# Editing a nanobody against a Burkholderiaceae NUDIX hydrolase

The target, a NUDIX hydrolase from Burkholderiaceae: MKERATILCRRANKILLVTRPRSRWALPGGTIHSGESPLDAARRELYEETRLDGIALHYAFLFGGLSKRHHVFIADVPRGCKAIASNEITSCRWFGRRRFETLAVSVPTRKIIELVTKMAAG

The starting nanobody, numbered sequentially along its chain: QVQLVESGGGSVQAGGSLRLSCAASGNISGINIAGWFRQAPGKEREGVAALFTRLRISYYADSVKGRFTVSLDNAKNTVYLQMNSLKPEDTALYYCAANEVIYGDGELEEKNYKYWGQGTQVTVSA

Predicted starting complex, target first:
């Protein structure tokens, strides 16, 4: 099973999503390399995909999909930090909960966001 | 490398209460879900309650909703099952279970749990 680092970035009740060409929106993230810690992979992928750097990442949980395990981190992004689509990413945008309910997102992304939203509503 | 030890089982008359405890030890920092299962004589083991330990979200089987409550004491690394308004149908061997991985469904399915305790007997008499 592939191991992924997946980052849920929050800012003022919005969540950062990225998309690749012809793909549904997803949380930033990617494959954890051999010998790389999940935290280091999360930092690397977030920077590579969105240019966000220097933001504290907090481990949340390990989420299991059919083919991948997601090491999920939460980042509270300060206002003034700009996310810029980079590397293989076509767009990155901040979405509110209402917009997210109608947005075409990947299944793991939807489930992870729902779990974290339940935690916050708690 | 995770050990779970149940306690608090016993005999009680219908309408009574019991609190089960599940003490966790070993490499527990990665545990994200804890669950309670039970097996009555002649029946398959079934999920009763589950708690996402970091998310603090709980799930219950329909047969126990409103009567049972699962909770966590982080300081003691202990998960509890408070069982109120007990019925003879609740008589079973109760198991504590845990896992590192959350799947977002199947929270009461035993296949999603890696670590298991030895069980503690609960007997409810009419």
């Amino acid at each position: 099973m592939k191991e992924r680092a997946t980052i849920l970035c929050r800012r003022a009740n919005k969540i950062l999503l990225v998309t690749r060409p012809r793909s549904r929106w997803a949380l930033p993230g990617g494959t954890i390399h051999s010998g790389e810690s999940p935290l280091d992979a999360a930092r690397r992928e977030l920077y590579e995909e969105t240019r966000l750097d220097g933001i504290a990442l907090h481990y949340a949980f390990l989420f299991g999909g059919l083919s991948k395990r997601h090491h999920v981190f939460i980042a509270d992004v300060p206002r003034g930090c700009k996310a810029i689509a980079s590397n293989e990413i076509t767009s990155c945008r901040w979405f509110g909960r209402r917009r997210f309910e109608t947005l075409a997102v990947s299944v793991p992304t939807r489930k992870i966001i729902e779990l974290v939203t339940k935690m916050a509503a708690g | 490398q995770v050990q779970l030890v149940e306690s608090g089982g016993g005999s009680v008359q219908a309408g009574g209460s019991l609190r089960l405890s599940c003490a966790a030890s070993g490499n527990i920092s990665g545990i994200n879900i804890a669950g309670w299962f039970r097996q009555a004589p002649g029946k398959e083991r079934e999920g009763v309650a589950a708690l996402f330990t970091r998310l603090r979200i709980s799930y219950y089987a329909d047969s126990v909703k409103g009567r049972f409550t699962v909770s966590l004491d982080n300081a003691k690394n202990t998960v509890y099952l408070q069982m109120n308004s007990l019925k003879p149908e609740d008589t079973a061997l109760y198991y504590c279970a845990a896992n590192e991985v959350i799947y977002g469904d199947g929270e009461l399915e035993e296949k999603n749990y890696k670590y298991w305790g030895q069980g503690t007997q609960v007997t409810v008499s009419a």

Every structure here came from a model, and every effect on binding was predicted from those structures rather than measured.

1. L55N/G104D was predicted to bind far more weakly than the starting design, which remained the incumbent. In the binder's CDR2, L55 had rested against target F61, L115 and M119, while G104 in CDR3 had grazed target F63. The variant could not be placed reliably. Polar side chains may have suited these oily neighbours poorly, though either edit could have been responsible.

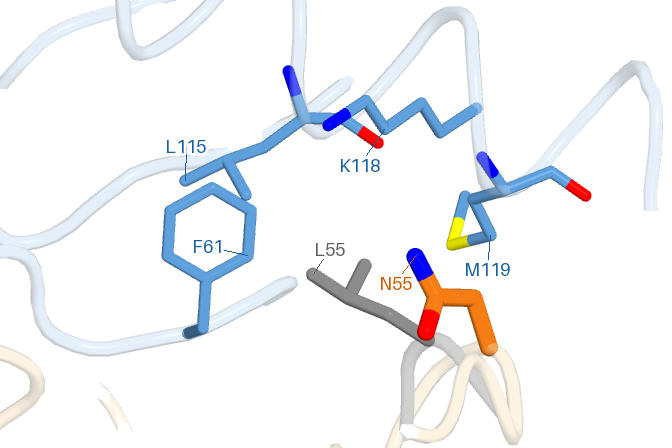
L55N, overlaid on the earlier pose, with the old side chain gray, the new one orange and target F61, L115, K118 and M119 blue. In every panel, a dashed line is a polar contact in that particular model; the text counts only contacts that most of the models share.

2. S58A/I102V outperformed the start in silico and became the incumbent. Binder position 58 made no lasting contact in either form. V102, like isoleucine, lay against target F61 and formed backbone hydrogen bonds with the strand residues L62 and G64. Binder Y59 newly leaned on target K118, but contacts at the edited positions did not explain the gain.

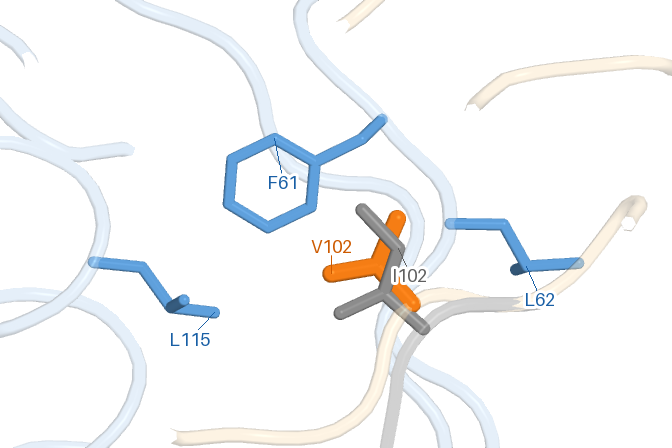
I102V beside target F61, L62 and L115.

3. F52V/R54L left the modelled interface about as good as before, and the incumbent stayed. Binder F52 had touched target M119, whereas the smaller valine only brushed F61 and L115. L54 kept arginine's contacts with target Y59 and A60, suggesting that a positive charge was dispensable there. Binder L55 also reached target V116.

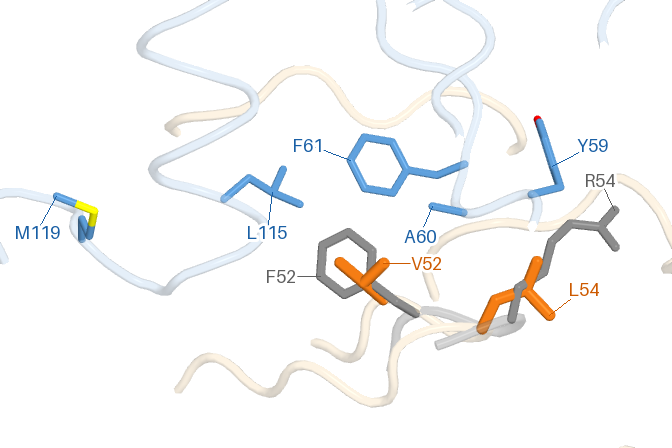
F52V/R54L with target Y59, A60, F61, L115 and M119.

4. R54Q/V102I was expected to be a weaker binder and was dropped. Glutamine still lay against target Y59 and A60, and isoleucine kept the contact with target F61 and the backbone pairing. The contacts offered no explanation, although the result agreed with variant 2 in hinting that valine suited position 102 better than isoleucine.

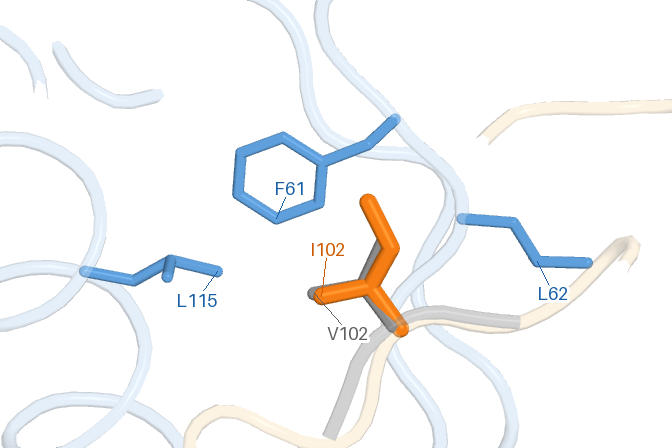
V102I next to target F61, L62 and L115.

5. With N32V/R54S, the modelled interface deteriorated sharply. In the incumbent, CDR1 residue N32 sat against target F61, and R54 against target Y59 and A60. No trustworthy binding arrangement emerged for the variant. Serine may have been too short to cover what arginine, leucine and glutamine had all reached, but N32V could equally have done the damage.

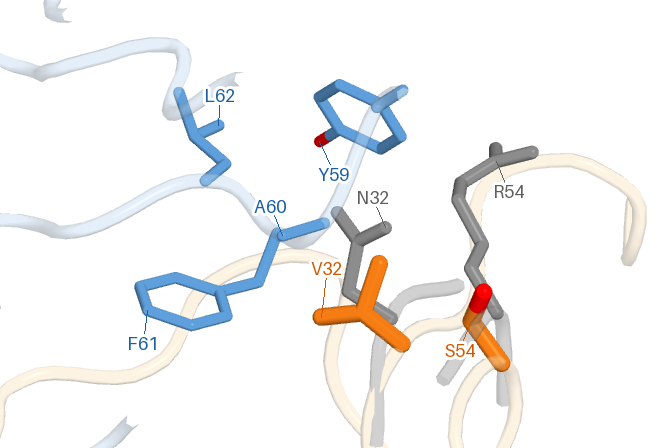
N32V/R54S with target Y59, A60, F61 and L62.

6. L55F/E107D underperformed badly in silico. Binder L55 had nestled among target A60, F61 and M119, and E107 had just reached target L115, but the variant's position on the target was uncertain. Together with variant 1, this suggested that position 55 needed a suitable shape as well as a nonpolar side chain, though both variants carried a second edit.

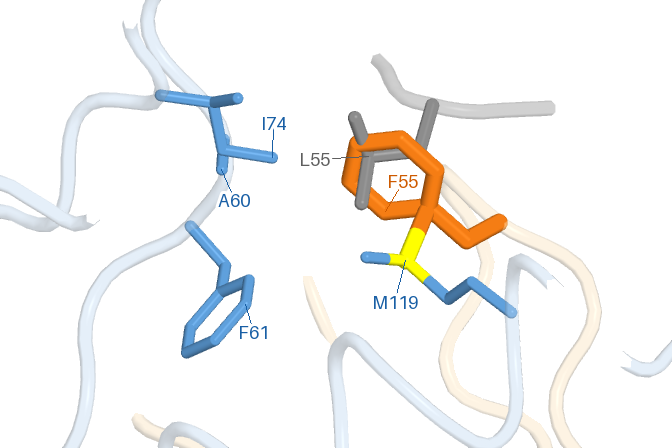
L55F among target A60, F61, I74 and M119.

7. F52Y/G104R was predicted to bind much more weakly. The incumbent's F52 touched target M119, and its G104 skimmed target F63 and L115. The variant gave no dependable complex to inspect. Bringing a hydroxyl or a long, charged side chain to this nonpolar surface plausibly carried a cost.

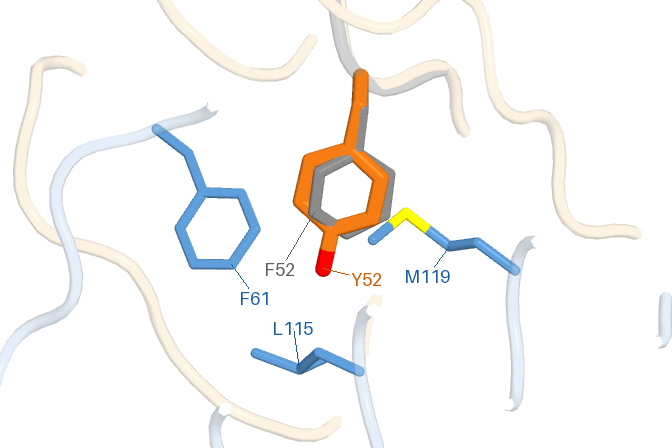
F52Y, overlaid on the earlier pose, near target F61, L115 and M119.

8. F52E/E100M was expected to be a far weaker binder. Binder E100 had made only glancing contact with target L62, while F52 had rested on target M119. Again the variant could not be positioned with confidence. Burying a carboxylate without a partner is costly, which made F52E the likelier culprit, although it was not tested alone.

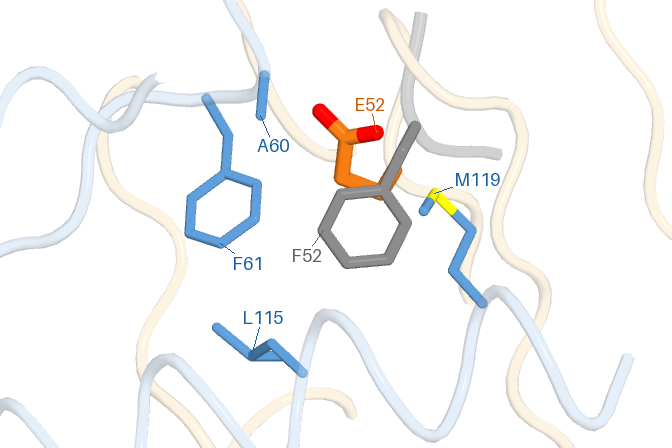
F52E near target A60, F61, L115 and M119.

9. E100S/Y103R underperformed the incumbent in silico. Serine, like glutamate, hardly met target L62. Binder Y103 had lain over target G64, whereas arginine only brushed F63, G64, G65 and K111, and binder Y59 lost its contact with target K118. A flat ring may have covered the exposed backbone at glycine better than a flexible cation near a lysine could.

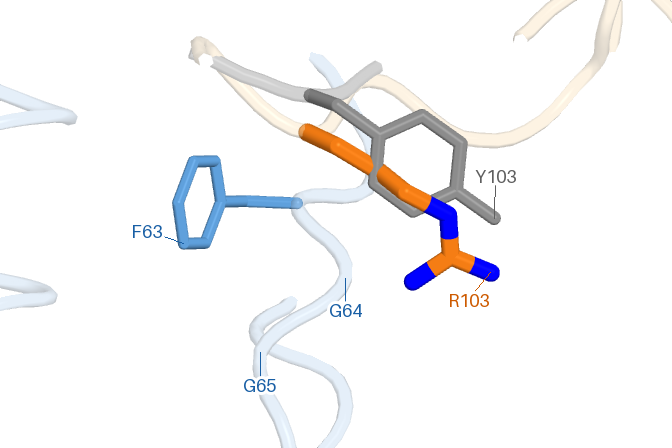
Y103R beside target F63, G64 and G65.

10. Y59M/V102I made the modelled interface deteriorate, so variant 2 remained the incumbent. The binder's Y59 had rested along target K118, which methionine scarcely reached. Isoleucine again kept valine's contacts. Losing an aromatic face against the lysine's hydrocarbon stem could have mattered, but V102I had also appeared in the unfavorable variant 4.

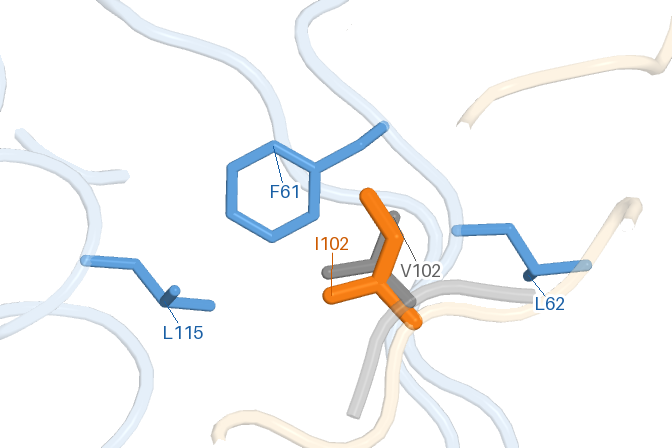
V102I with target F61, L62 and L115.

11. L55I/V102W was predicted to bind more tightly, and both edits were carried forward. I55 kept target A60 and F61 but let go of M119. W102 preserved the backbone pairing and spread from target F61 onto F63 and the helix residues K111 and L115. Binder Y59 now touched target L115 and hydrogen-bonded to its backbone, while the backbone of binder G104 bonded to target K111. Broader coverage of strand and helix probably helped, though the edits' shares could not be separated.

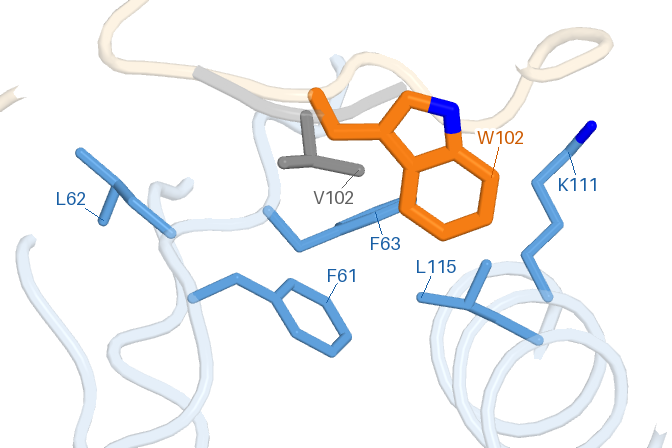
V102W among target F61, L62, F63, K111 and L115.

12. V101G/W102V was expected to be a much weaker binder than the new incumbent. The edits removed the side chain that had covered target L62 and shrank the one bridging strand and helix, and no reliable complex resulted. Valine had served at 102 before, so suspicion fell on glycine, which may also have loosened the loop beside its backbone pairing.

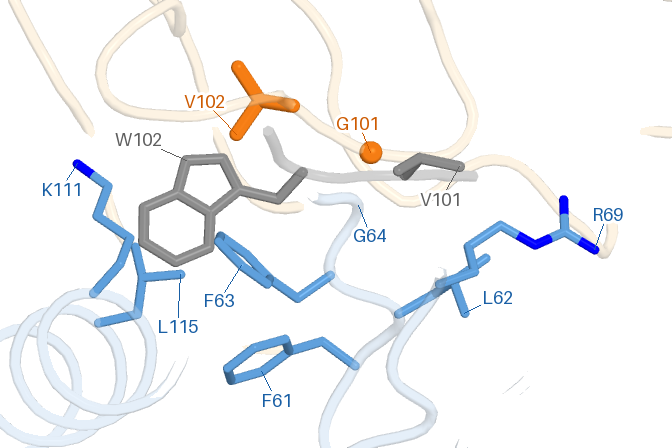
V101G/W102V with target F61, L62, F63, G64, R69, K111 and L115.

13. With F52L/W102V, the modelled interface improved greatly, giving a new incumbent. L52 kept phenylalanine's contact with target F61 but gave up L115. V102 retained target F61, L115 and the backbone pairing while losing F63 and K111. Elsewhere, binder I57 met target V116, and the backbone of binder A58 hydrogen-bonded to target K118. The smaller pair may have let CDR2 settle closer to the helix, outweighing what the rings had covered.

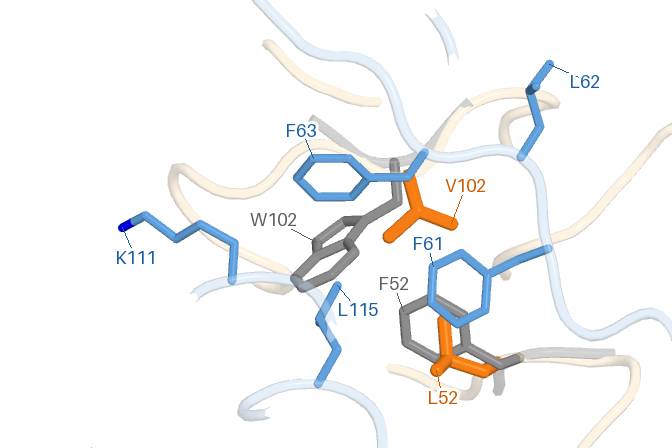
F52L/W102V with target F61, L62, F63, K111 and L115.

14. Y59F/V101Y was predicted to bind more weakly and was set aside. Lacking the hydroxyl, binder F59 still touched target L115 but lost the hydrogen bond to its backbone, along with the contact to K118. The bond from binder A58 to target K118 also disappeared. Y101 kept target L62 and added packing and a hydrogen bond with R69, apparently too little to offset the losses at the helix.

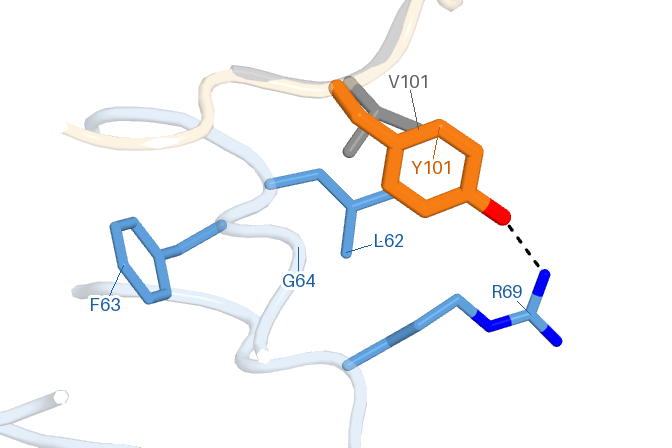
V101Y beside target L62, F63, G64 and R69.

15. Y103S/G104F roughly matched the incumbent in silico and was not adopted. Serine only grazed target G64, which tyrosine had covered, but F104 lay against target F63 and G65 and made a backbone hydrogen bond with G64. Binder E107 gained a salt bridge to target K111, and V102 traded target L115 for F63. Gains and losses seemed to cancel, and position 104 evidently had room for bulk in this setting.

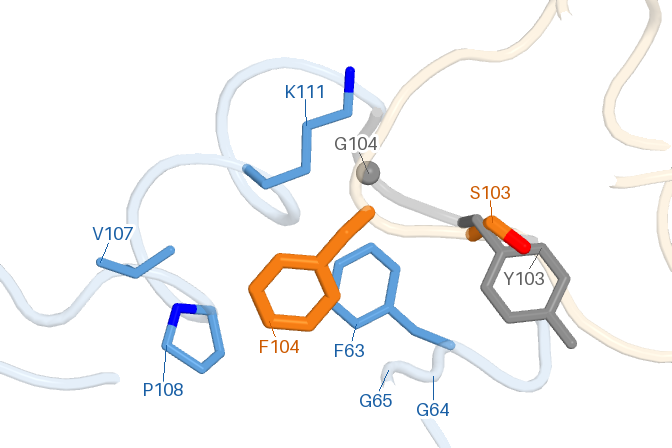
Y103S/G104F with target F63, G64, G65, V107, P108 and K111.

16. V101Y/E107G left predicted binding essentially unchanged, and the incumbent stood. Tyrosine again kept target L62 and hydrogen-bonded to R69, while glycine gave up glutamate's contact with target L115. These effects may have balanced, or both may have been small. The result pointed to Y59F as the more probable liability in variant 14.

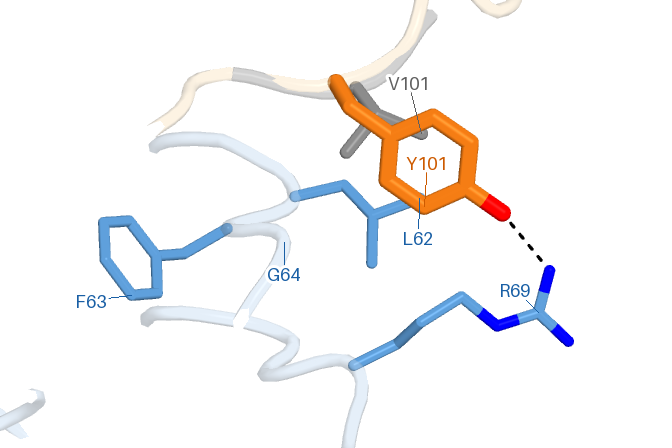
V101Y near target L62, F63, G64 and R69.

17. V101G/E107L underperformed by a wide margin in silico. Leucine preserved glutamate's contact with target L115, but glycine retained little of valine's hold on target L62. Neighbouring V102 slid off target F61 and L115 onto F63. As in variant 12, removing the side chain at 101 seemed to unsettle this stretch of CDR3.

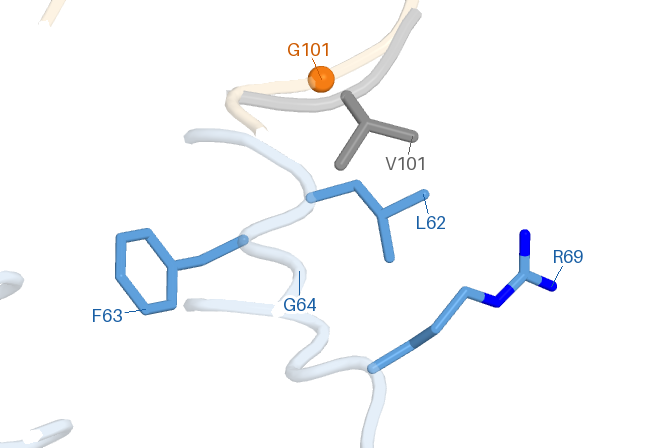
V101G beside target L62, F63, G64 and R69.

The best design overall was variant 13, which carried F52L/L55I/S58A/I102V and was predicted to bind far more tightly than the start, with a confidently modelled interface.

Its sequence: QVQLVESGGGSVQAGGSLRLSCAASGNISGINIAGWFRQAPGKEREGVAALLTRIRIAYYADSVKGRFTVSLDNAKNTVYLQMNSLKPEDTALYYCAANEVVYGDGELEEKNYKYWGQGTQVTVSA

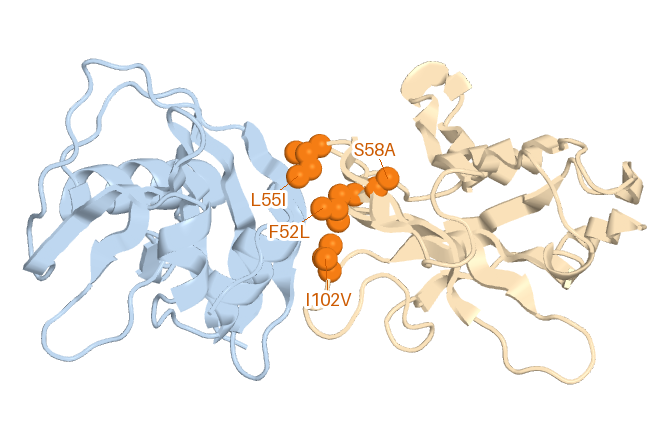
The final complex, with the target pale blue, the binder pale orange and side chains that differ from the start as orange spheres.

On this target, the predictions favored a binder that paired with the strand at L62 and G64 while covering the nonpolar surface from F61 to the helix at L115. In the binder's CDR3, that meant valine or tyrosine at 101 over target L62, and a hydrophobic residue at 102 with its backbone paired to the strand. Valine served best there alongside L52 and I55, tryptophan worked alongside F52 and I55, and isoleucine accompanied poorer results. An aromatic ring at 103, or perhaps at 104 instead, appeared useful near target G64.

In CDR2, the predictions favored medium-sized aliphatic residues, L52 and I55, around target F61, which CDR1's N32 also touched. Binder I57, the backbone of A58 and a tyrosine at 59 held the helix, while position 54 accepted arginine or leucine. Because edits came in pairs, the warnings were inferences: the predictions argued against glycine at 101, polar or charged groups at 52, asparagine or phenylalanine at 55, replacing binder Y59, and N32V/R54S, and left charged residues at 104 under suspicion.